# A Nanobody Against a Hydrophobic Helical Surface

How does a binder cover an oily patch when polar and charged groups surround it? It must fit the hydrocarbon side chains closely while leaving their polar neighbors with water or a hydrogen-bond partner. That was the problem posed by a largely helical site on a STAS/SEC14 domain-containing protein from an Anaerolineae bacterium. Every structure and every effect on binding described here was computed, not measured.

Target sequence: MTNDPMTAPTRTVIVKAGYRRERLPGNILIMRLLDSQRESLDAWYEDCCKCMSAWRPGRRLRYLHDIRHAEYITPYATERVIRVLAKMRQLPVTDGRGAILLQTPALGSVLGTFFKRRTYANWQVQFFNDEHEAIRWLEW

Starting nanobody: QVQLQESGGGLVQPGGSLRLSCAASGDISRFSFMGWYRQSPGKQRELVATIISDGNTYHVYSVKGRFTISRENAKNAWYLQMNSLKPEDTGVYYCHAIDGGLRQSWGQGTQVTVSS

Backbone model:
Amino acid sequence: MTNDPMTAPTRTVIVKAGYRRERLPGNILIMRLLDSQRESLDAWYEDCCKCMSAWRPGRRLRYLHDIRHAEYITPYATERVIRVLAKMRQLPVTDGRGAILLQTPALGSVLGTFFKRRTYANWQVQFFNDEHEAIRWLEW
Amino acid sequence: QVQLQESGGGLVQPGGSLRLSCAASGDISRFSFMGWYRQSPGKQRELVATIISDGNTYHVYSVKGRFTISRENAKNAWYLQMNSLKPEDTGVYYCHAIDGGLRQSWGQGTQVTVSS
Repeated sequence: MTNDPMTAPTRTVIVKAGYRRERLPGNILIMRLLDSQRESLDAWYEDCCKCMSAWRPGRRLRYLHDIRHAEYITPYATERVIRVLAKMRQLPVTDGRGAILLQTPALGSVLGTFFKRRTYANWQVQFFNDEHEAIRWLEW
Repeated sequence: QVQLQESGGGLVQPGGSLRLSCAASGDISRFSFMGWYRQSPGKQRELVATIISDGNTYHVYSVKGRFTISRENAKNAWYLQMNSLKPEDTGVYYCHAIDGGLRQSWGQGTQVTVSS
């Protein structure tokens, strides 16, 4: 429980297909995929684009992508991810953290290749299997 | 543009083995990801295994312990060793690569049929 305006609980739920979006104090956005269906991936993609388009210079970014139920990899999923990464490259973010919550550590190791330092110098990206640890890291 | 060509598919009995090869027309050290997808009848094409530039690998759960991805940079090729094959492994197998600019390359596919 907090009464600080910057830490006060604010929760907005977007529900579309297997996609859910929540908002925590500190402007932490939780983007959950409950499945790997195309409609769910499209909703996730559209929301990512809207959030990045609403960003303004000087503001920090804190995203949690929960893919624990969406580790089924298809060409469609790969293409959507690549498009999000291309948009992230264009944002002049100076204080960004992206947590990726997944079940399979080997997948995290492979996905980390997308986030090599030369590509996303102003983003920190980390992989987690525990949601509380991911949220604690994003609060930094 | 780099072209990818699969070979090594065929018909095999359950419990058998096959080795798939992907030959690239150019230097594969440019790829961040090299891998294999498969498409079973009536299903979407799905990732089977990938190897990244530092040598780390990922195999989907259904093939882990039975399939092994590997590469030979000197030959501009990567491979999928498939052991203990099951009828569920039947499908068209595609090699796939992603370069540093996030461009994807696909092979044309090779049929693998596991049937008694």

Numbering ran sequentially along each chain, without an antibody scheme. In the starting model, nanobody Phe33, Ile52 and Tyr58 gathered around target Val110, CDR3 reached target Ile82, and the framework lay along target Tyr72 through Pro75. Each mutant was made from, and compared with, the incumbent, the best design so far.

## Serine 32 to histidine, tyrosine 58 to valine

Nanobody Ser32, in CDR1, had no lasting contact, whereas Tyr58, in CDR2, rested against target Ala106, Leu107 and Val110. Together the mutations were predicted to be very harmful. No reliable pose emerged. Losing the ring was a plausible cause, though the two changes were not separated.

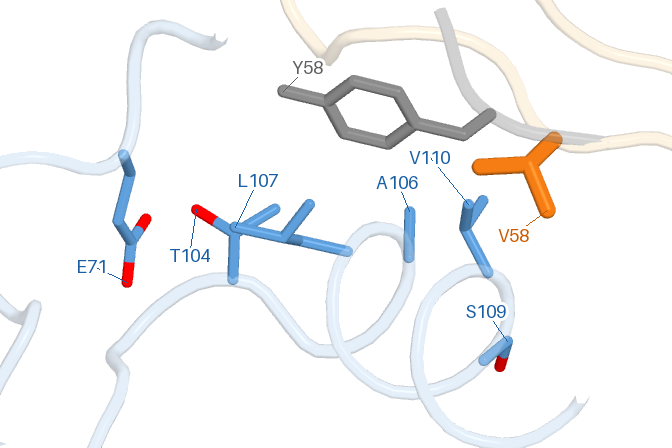
Tyrosine 58 to valine near target Ala106, Leu107 and Val110, with the old side chain gray, the new one orange and target residues blue. Here and below, any dashes link polar atoms that lie close in one sampled model; the text follows the consensus of the predictions, so the two can differ.

## Threonine 57 to isoleucine

Thr57, in CDR2, only grazed target Ala106 and Val110. With isoleucine, predicted binding was greatly reduced. The new residue made no persistent contact, but so small a loss hardly explained the result.

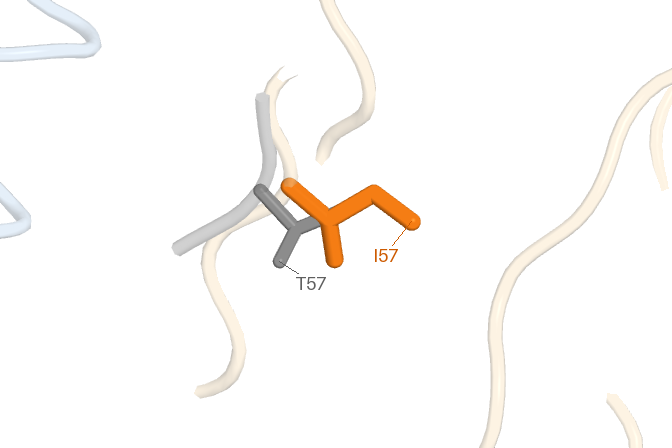
Threonine 57 to isoleucine, with no target residue near enough to draw.

## Threonine 57 to leucine

Leucine was next to replace this threonine at the fringe of target Ala106 and Val110. The mutant underperformed badly in silico and could not be placed with confidence. Leucine lacks isoleucine's branch beside the backbone, so that feature could not explain both results.

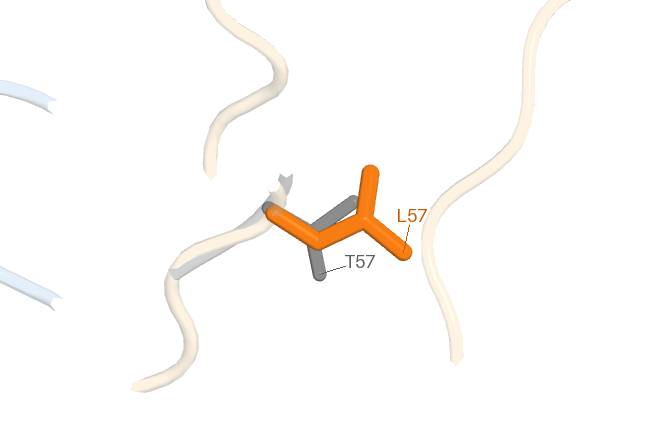
Threonine 57 to leucine, laid onto the incumbent's pose, with no target residue in drawing range.

## Glycine 100 to leucine

In CDR3, Gly100 just brushed target Arg89. The leucine mutant was predicted to bind more tightly and became the incumbent. Its backbone hydrogen-bonded to Arg89, nanobody Ile98 met target Ile82, and nanobody Leu102 added target Ala86 and Arg89. Replacing flexible glycine may have steadied the loop in a useful shape.

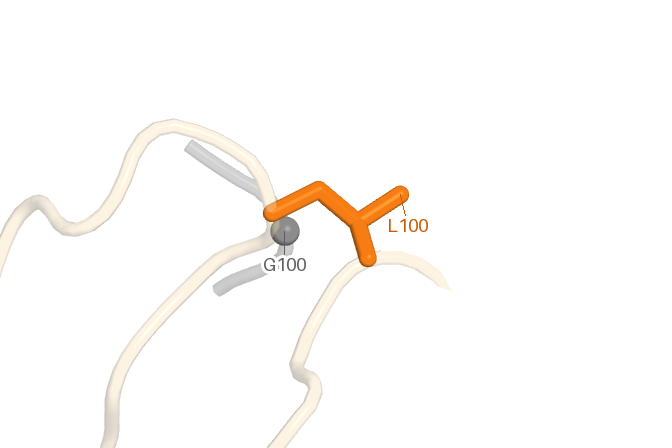
Glycine 100 to leucine, with no target residue close enough to show.

## Histidine 96 to tyrosine

His96, at the base of CDR3, made glancing contact with target Thr78. Tyrosine was computed to be strongly unfavorable. The complex had no dependable pose, perhaps because the larger ring did not fit.

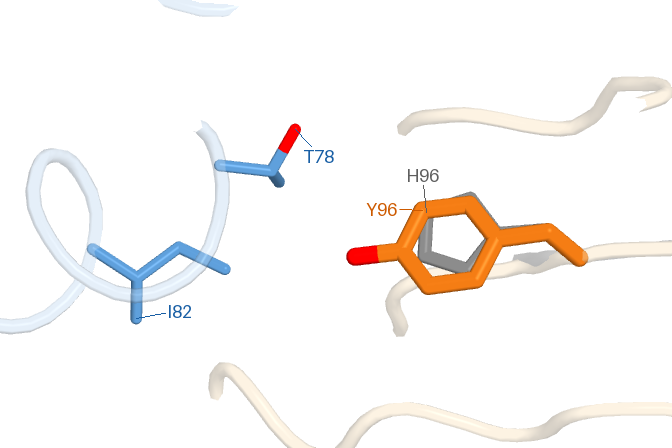
Histidine 96 to tyrosine beside target Thr78 and Ile82.

## Tyrosine 58 to tryptophan, leucine 102 to methionine

Nanobody Tyr58 now covered target Thr104, Ala106, Leu107 and Val110, while Leu102, in CDR3, nestled among target Ile82, Leu85, Ala86, Arg89 and Phe114. This mutant was predicted to bind far more weakly.

Tryptophan kept the old partners except Thr104, but methionine touched only target Ile82 and Arg118. Nanobody Ser53 gained a hydrogen bond to target Arg117, yet the backbone bond to target Arg89 vanished, as did some packing against target Val110 and Thr113. Either mutation might have disturbed the fit.

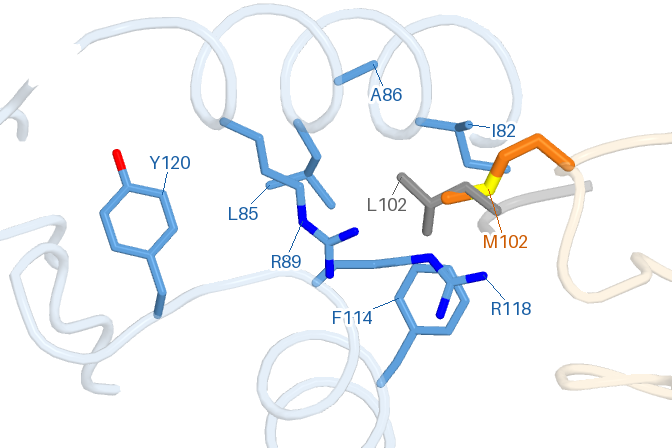
Leucine 102 to methionine among target Ile82, Leu85, Phe114 and Arg118.

## Aspartate 54 to glutamine, histidine 96 to glutamine

Asp54, in CDR2, formed a salt bridge with target Lys116, and nanobody His96 skimmed target Thr78. Predicted binding was sharply reduced, and no convincing pose remained. Neutral glutamine cannot form that bridge, but the change at position 96, already sensitive to tyrosine, could equally have been responsible.

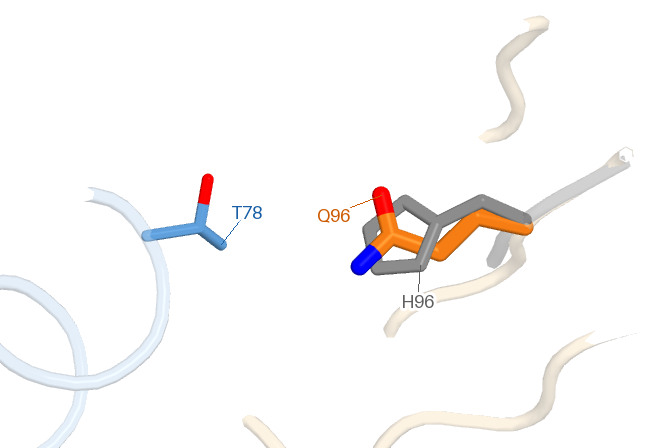
Histidine 96 to glutamine, superposed on the incumbent's pose near target Thr78.

## Threonine 57 to valine

This mutation swapped a hydroxyl for a methyl where the nanobody lightly met target Ala106 and Val110. It was predicted to be highly harmful. Valine kept the same faint contacts, which left the penalty unexplained.

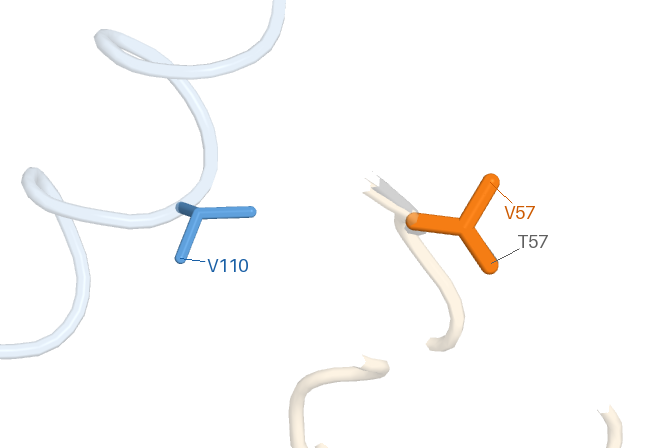
Threonine 57 to valine beside target Val110.

## Leucine 102 to tyrosine

An aromatic ring replaced the leucine seated among target Ile82, Leu85, Ala86, Arg89 and Phe114. In silico, the mutant underperformed by a wide margin. Its placement was uncertain, suggesting that a recess suited to leucine could not take a long, rigid phenol.

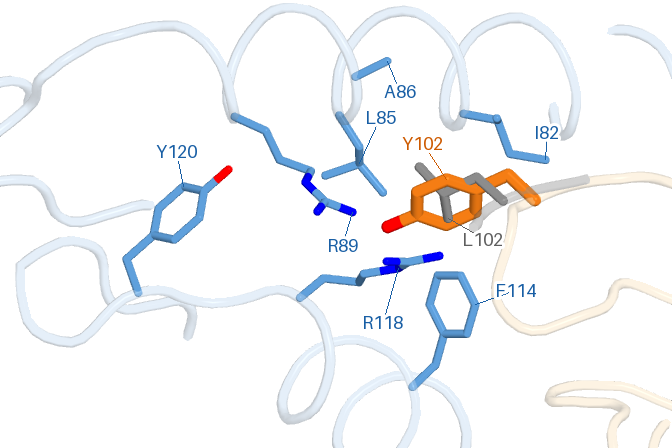
Leucine 102 to tyrosine among target Ile82, Leu85, Arg89 and Phe114.

## Phenylalanine 33 to tyrosine

Phe33, in CDR1, lay against target Val110, Thr113 and Phe114. Adding a hydroxyl was computed to be very unfavorable. No trustworthy pose resulted. The hydroxyl may have crowded this patch, or shed its water without finding a partner.

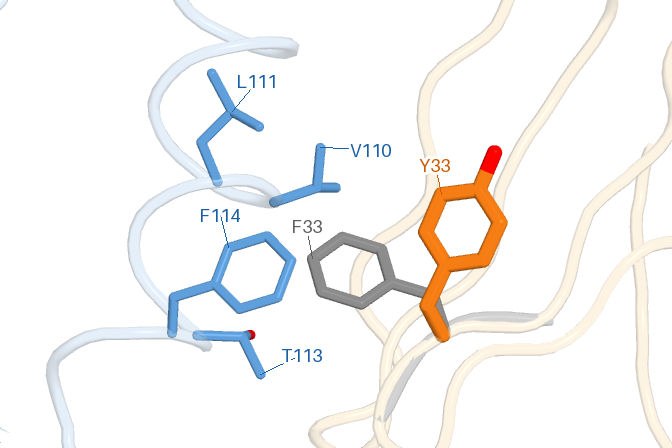
Phenylalanine 33 to tyrosine, laid onto the incumbent's pose by target Val110, Thr113 and Phe114.

## Phenylalanine 33 to leucine

Here a smaller hydrocarbon replaced the ring over target Val110, Thr113 and Phe114. Predicted binding was much reduced. The pose shifted, leucine found no stable contact, and the backbone bond to target Arg89 was lost. The ring probably helped position the whole nanobody.

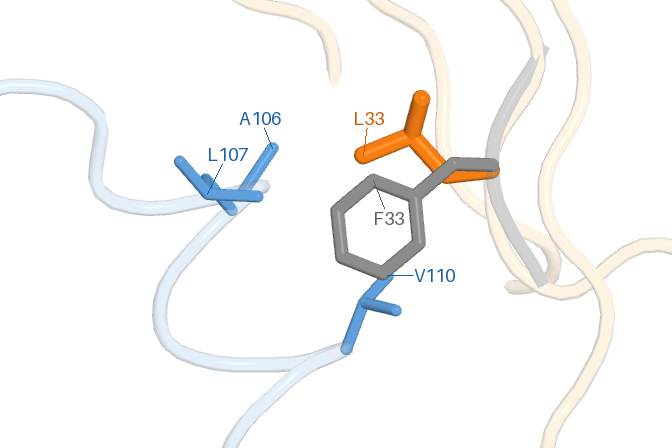
Phenylalanine 33 to leucine near target Ala106, Leu107 and Val110, with the incumbent laid onto the mutant's pose.

## Leucine 100 to tyrosine, glycine 101 to aspartate

In CDR3, Leu100 held target Arg89 through its backbone, and Gly101 scarcely reached the same arginine. The double mutant outperformed the incumbent in silico and replaced it.

Tyr100 kept the backbone bond and also leaned against target Arg117. Asp101 stayed at the edge of Arg89 without a salt bridge, although its charge may have suited this arginine-rich rim. Neither mutation could take sole credit.

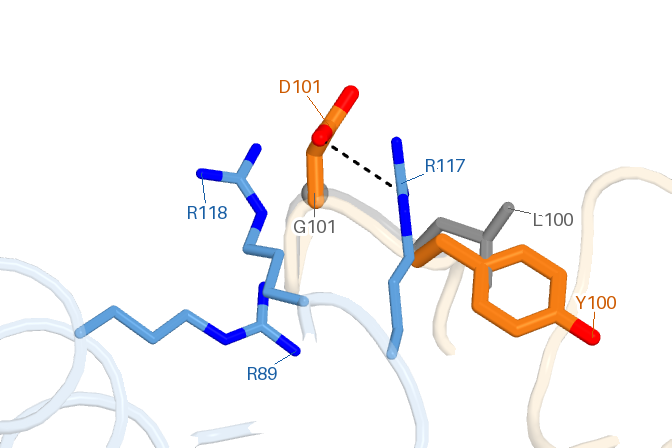
Leucine 100 to tyrosine and glycine 101 to aspartate near target Arg89, Arg117 and Arg118.

## Phenylalanine 33 to methionine

Nanobody Phe33 still covered target Val110, Thr113 and Phe114. Methionine was predicted to be harmful. It retained Val110 and Phe114, but not Thr113. Despite gains elsewhere at target Tyr72 and Phe114, the nanobody lost its hydrogen bond to target Thr78, its salt bridge to Lys116 and some packing against Ile82. A flexible chain apparently replaced the ring only in part.

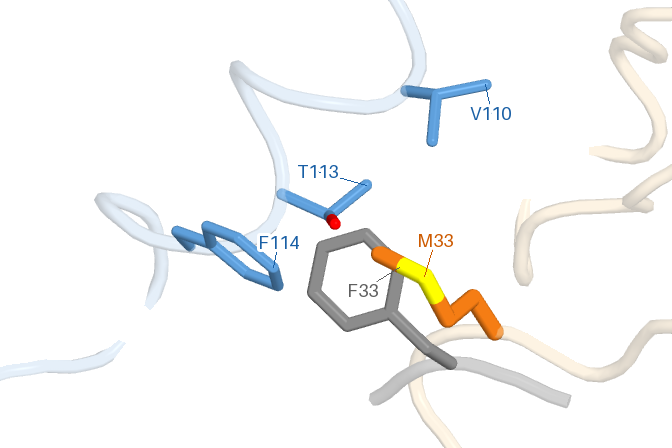
Phenylalanine 33 to methionine beside target Val110, Thr113 and Phe114.

## Leucine 102 to arginine

Nanobody Leu102 remained surrounded by target Ile82, Leu85, Ala86, Arg89 and Phe114. The arginine mutant was predicted to bind much more weakly. It yielded no credible pose, as might be expected of a long cation in an oily recess bordered by another arginine.

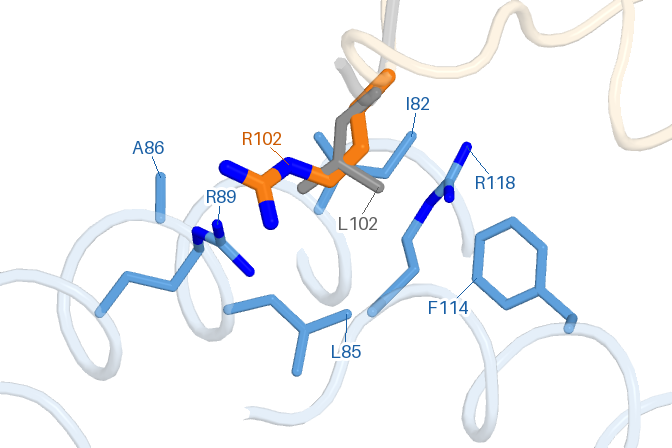
Leucine 102 to arginine among target Ile82, Leu85, Arg89 and Phe114.

## Tyrosine 58 to asparagine

A short amide replaced the ring spanning target Thr104, Ala106, Leu107 and Val110. The change was computed to be strongly unfavorable, and the pose became unreliable. Asparagine probably lacked both the reach and the nonpolar surface to cover this patch.

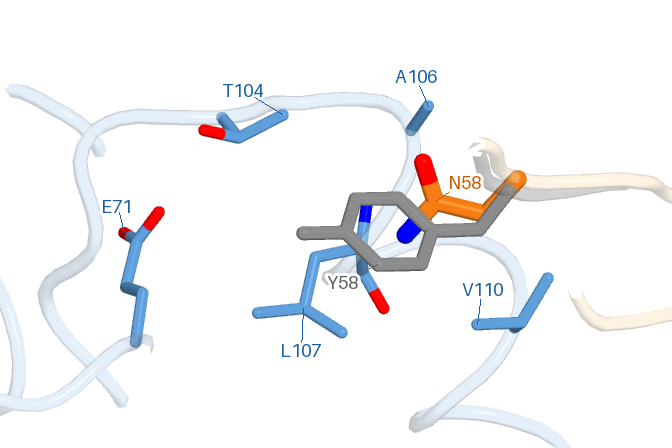
Tyrosine 58 to asparagine, superposed on the incumbent's pose near target Thr104, Ala106, Leu107 and Val110.

## Isoleucine 52 to threonine

Ile52, in CDR2, pressed against target Val110 and Thr113. Predicted binding was improved by threonine, and this mutant became the incumbent. Thr52 kept both contacts, while nanobody Asp54 gained a hydrogen bond to target Thr113 and nanobody Asn56 settled against target Ser109. The smaller, more polar residue may have let the loop sit closer to the helix.

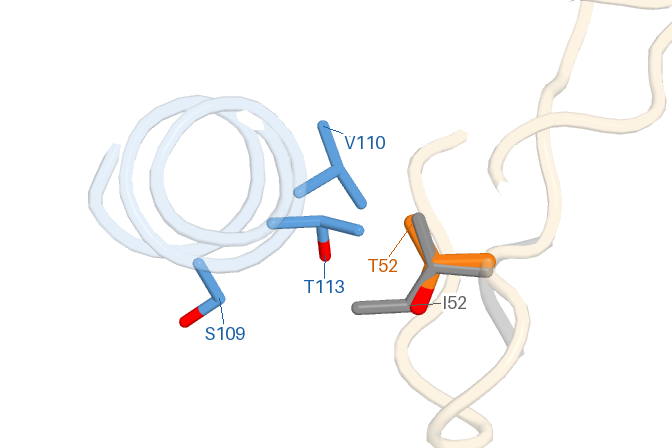
Isoleucine 52 to threonine beside target Ser109, Val110 and Thr113.

## Tyrosine 100 to valine

Nanobody Tyr100 touched target Arg117 and made the backbone bond to target Arg89. Valine was predicted to be harmless but no better, so tyrosine stayed. The bond survived while the Arg117 contact disappeared, suggesting that the ring contributed little.

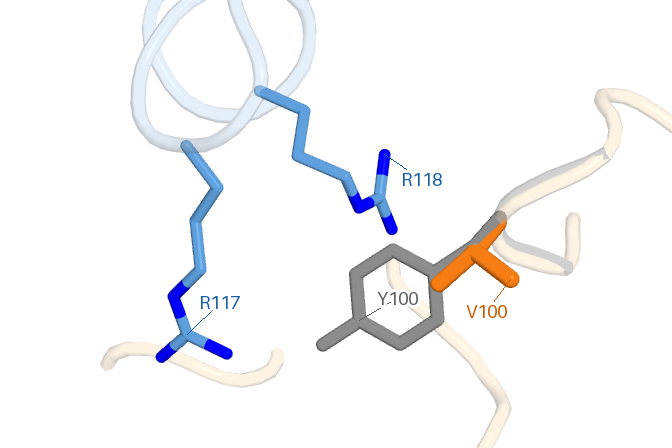
Tyrosine 100 to valine near target Arg117 and Arg118.

## Threonine 57 to methionine

Nanobody Thr57 still had only marginal contact with target Ala106 and Val110. Predicted binding was essentially unchanged, and threonine was retained. Methionine touched the same pair just as lightly, with new contacts elsewhere to target Tyr72, Val110 and Thr113. Its tolerance might have reflected its unbranched chain or the incumbent's intervening mutations.

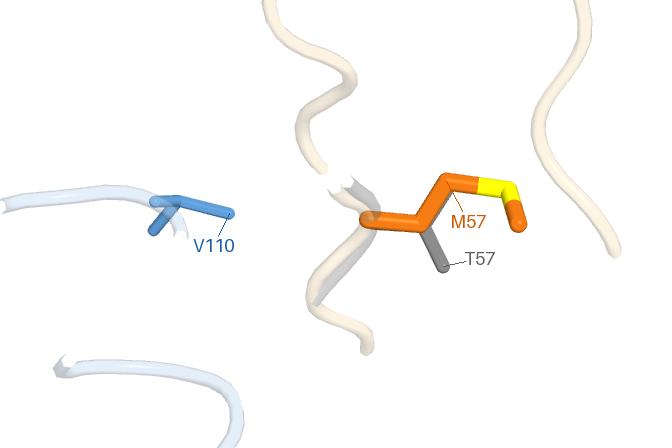
Threonine 57 to methionine beside target Val110.

## What the predictions favored

The best design carried isoleucine 52 to threonine, glycine 100 to tyrosine and glycine 101 to aspartate. It far outperformed the start in silico, with a confidently modelled interface.

Final nanobody: QVQLQESGGGLVQPGGSLRLSCAASGDISRFSFMGWYRQSPGKQRELVATITSDGNTYHVYSVKGRFTISRENAKNAWYLQMNSLKPEDTGVYYCHAIDYDLRQSWGQGTQVTVSS

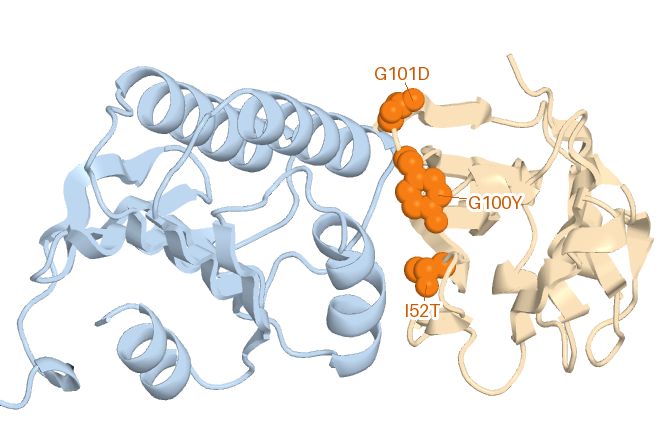
The final complex, with the target pale blue, the nanobody pale orange and side chains differing from the start as orange spheres.

The predictions favored closely fitted hydrophobic anchors: nanobody Phe33 over target Val110 and Phe114, Tyr58 across target Ala106 and Leu107, and Leu102 against target Leu85, Ala86 and Phe114. The framework extended this surface, with Leu47 bonding backbone to backbone with target Ile73, Tyr37 hydrogen-bonding to target Thr78, and Trp106 resting on target Pro75.

Around the anchors, they favored a small threonine at nanobody position 52, with Asp54 facing target Thr113 and Lys116. At nanobody position 100, leucine, tyrosine and valine all supported the backbone bond to target Arg89. Aspartate at 101 was compatible with that positive rim, though never tested alone.

The changes to avoid were reshaping the anchors or adding polarity or charge to them, replacing nanobody His96 with a larger ring, and putting branched hydrocarbons at position 57. In these models, even residues that hardly met the target were not free to change.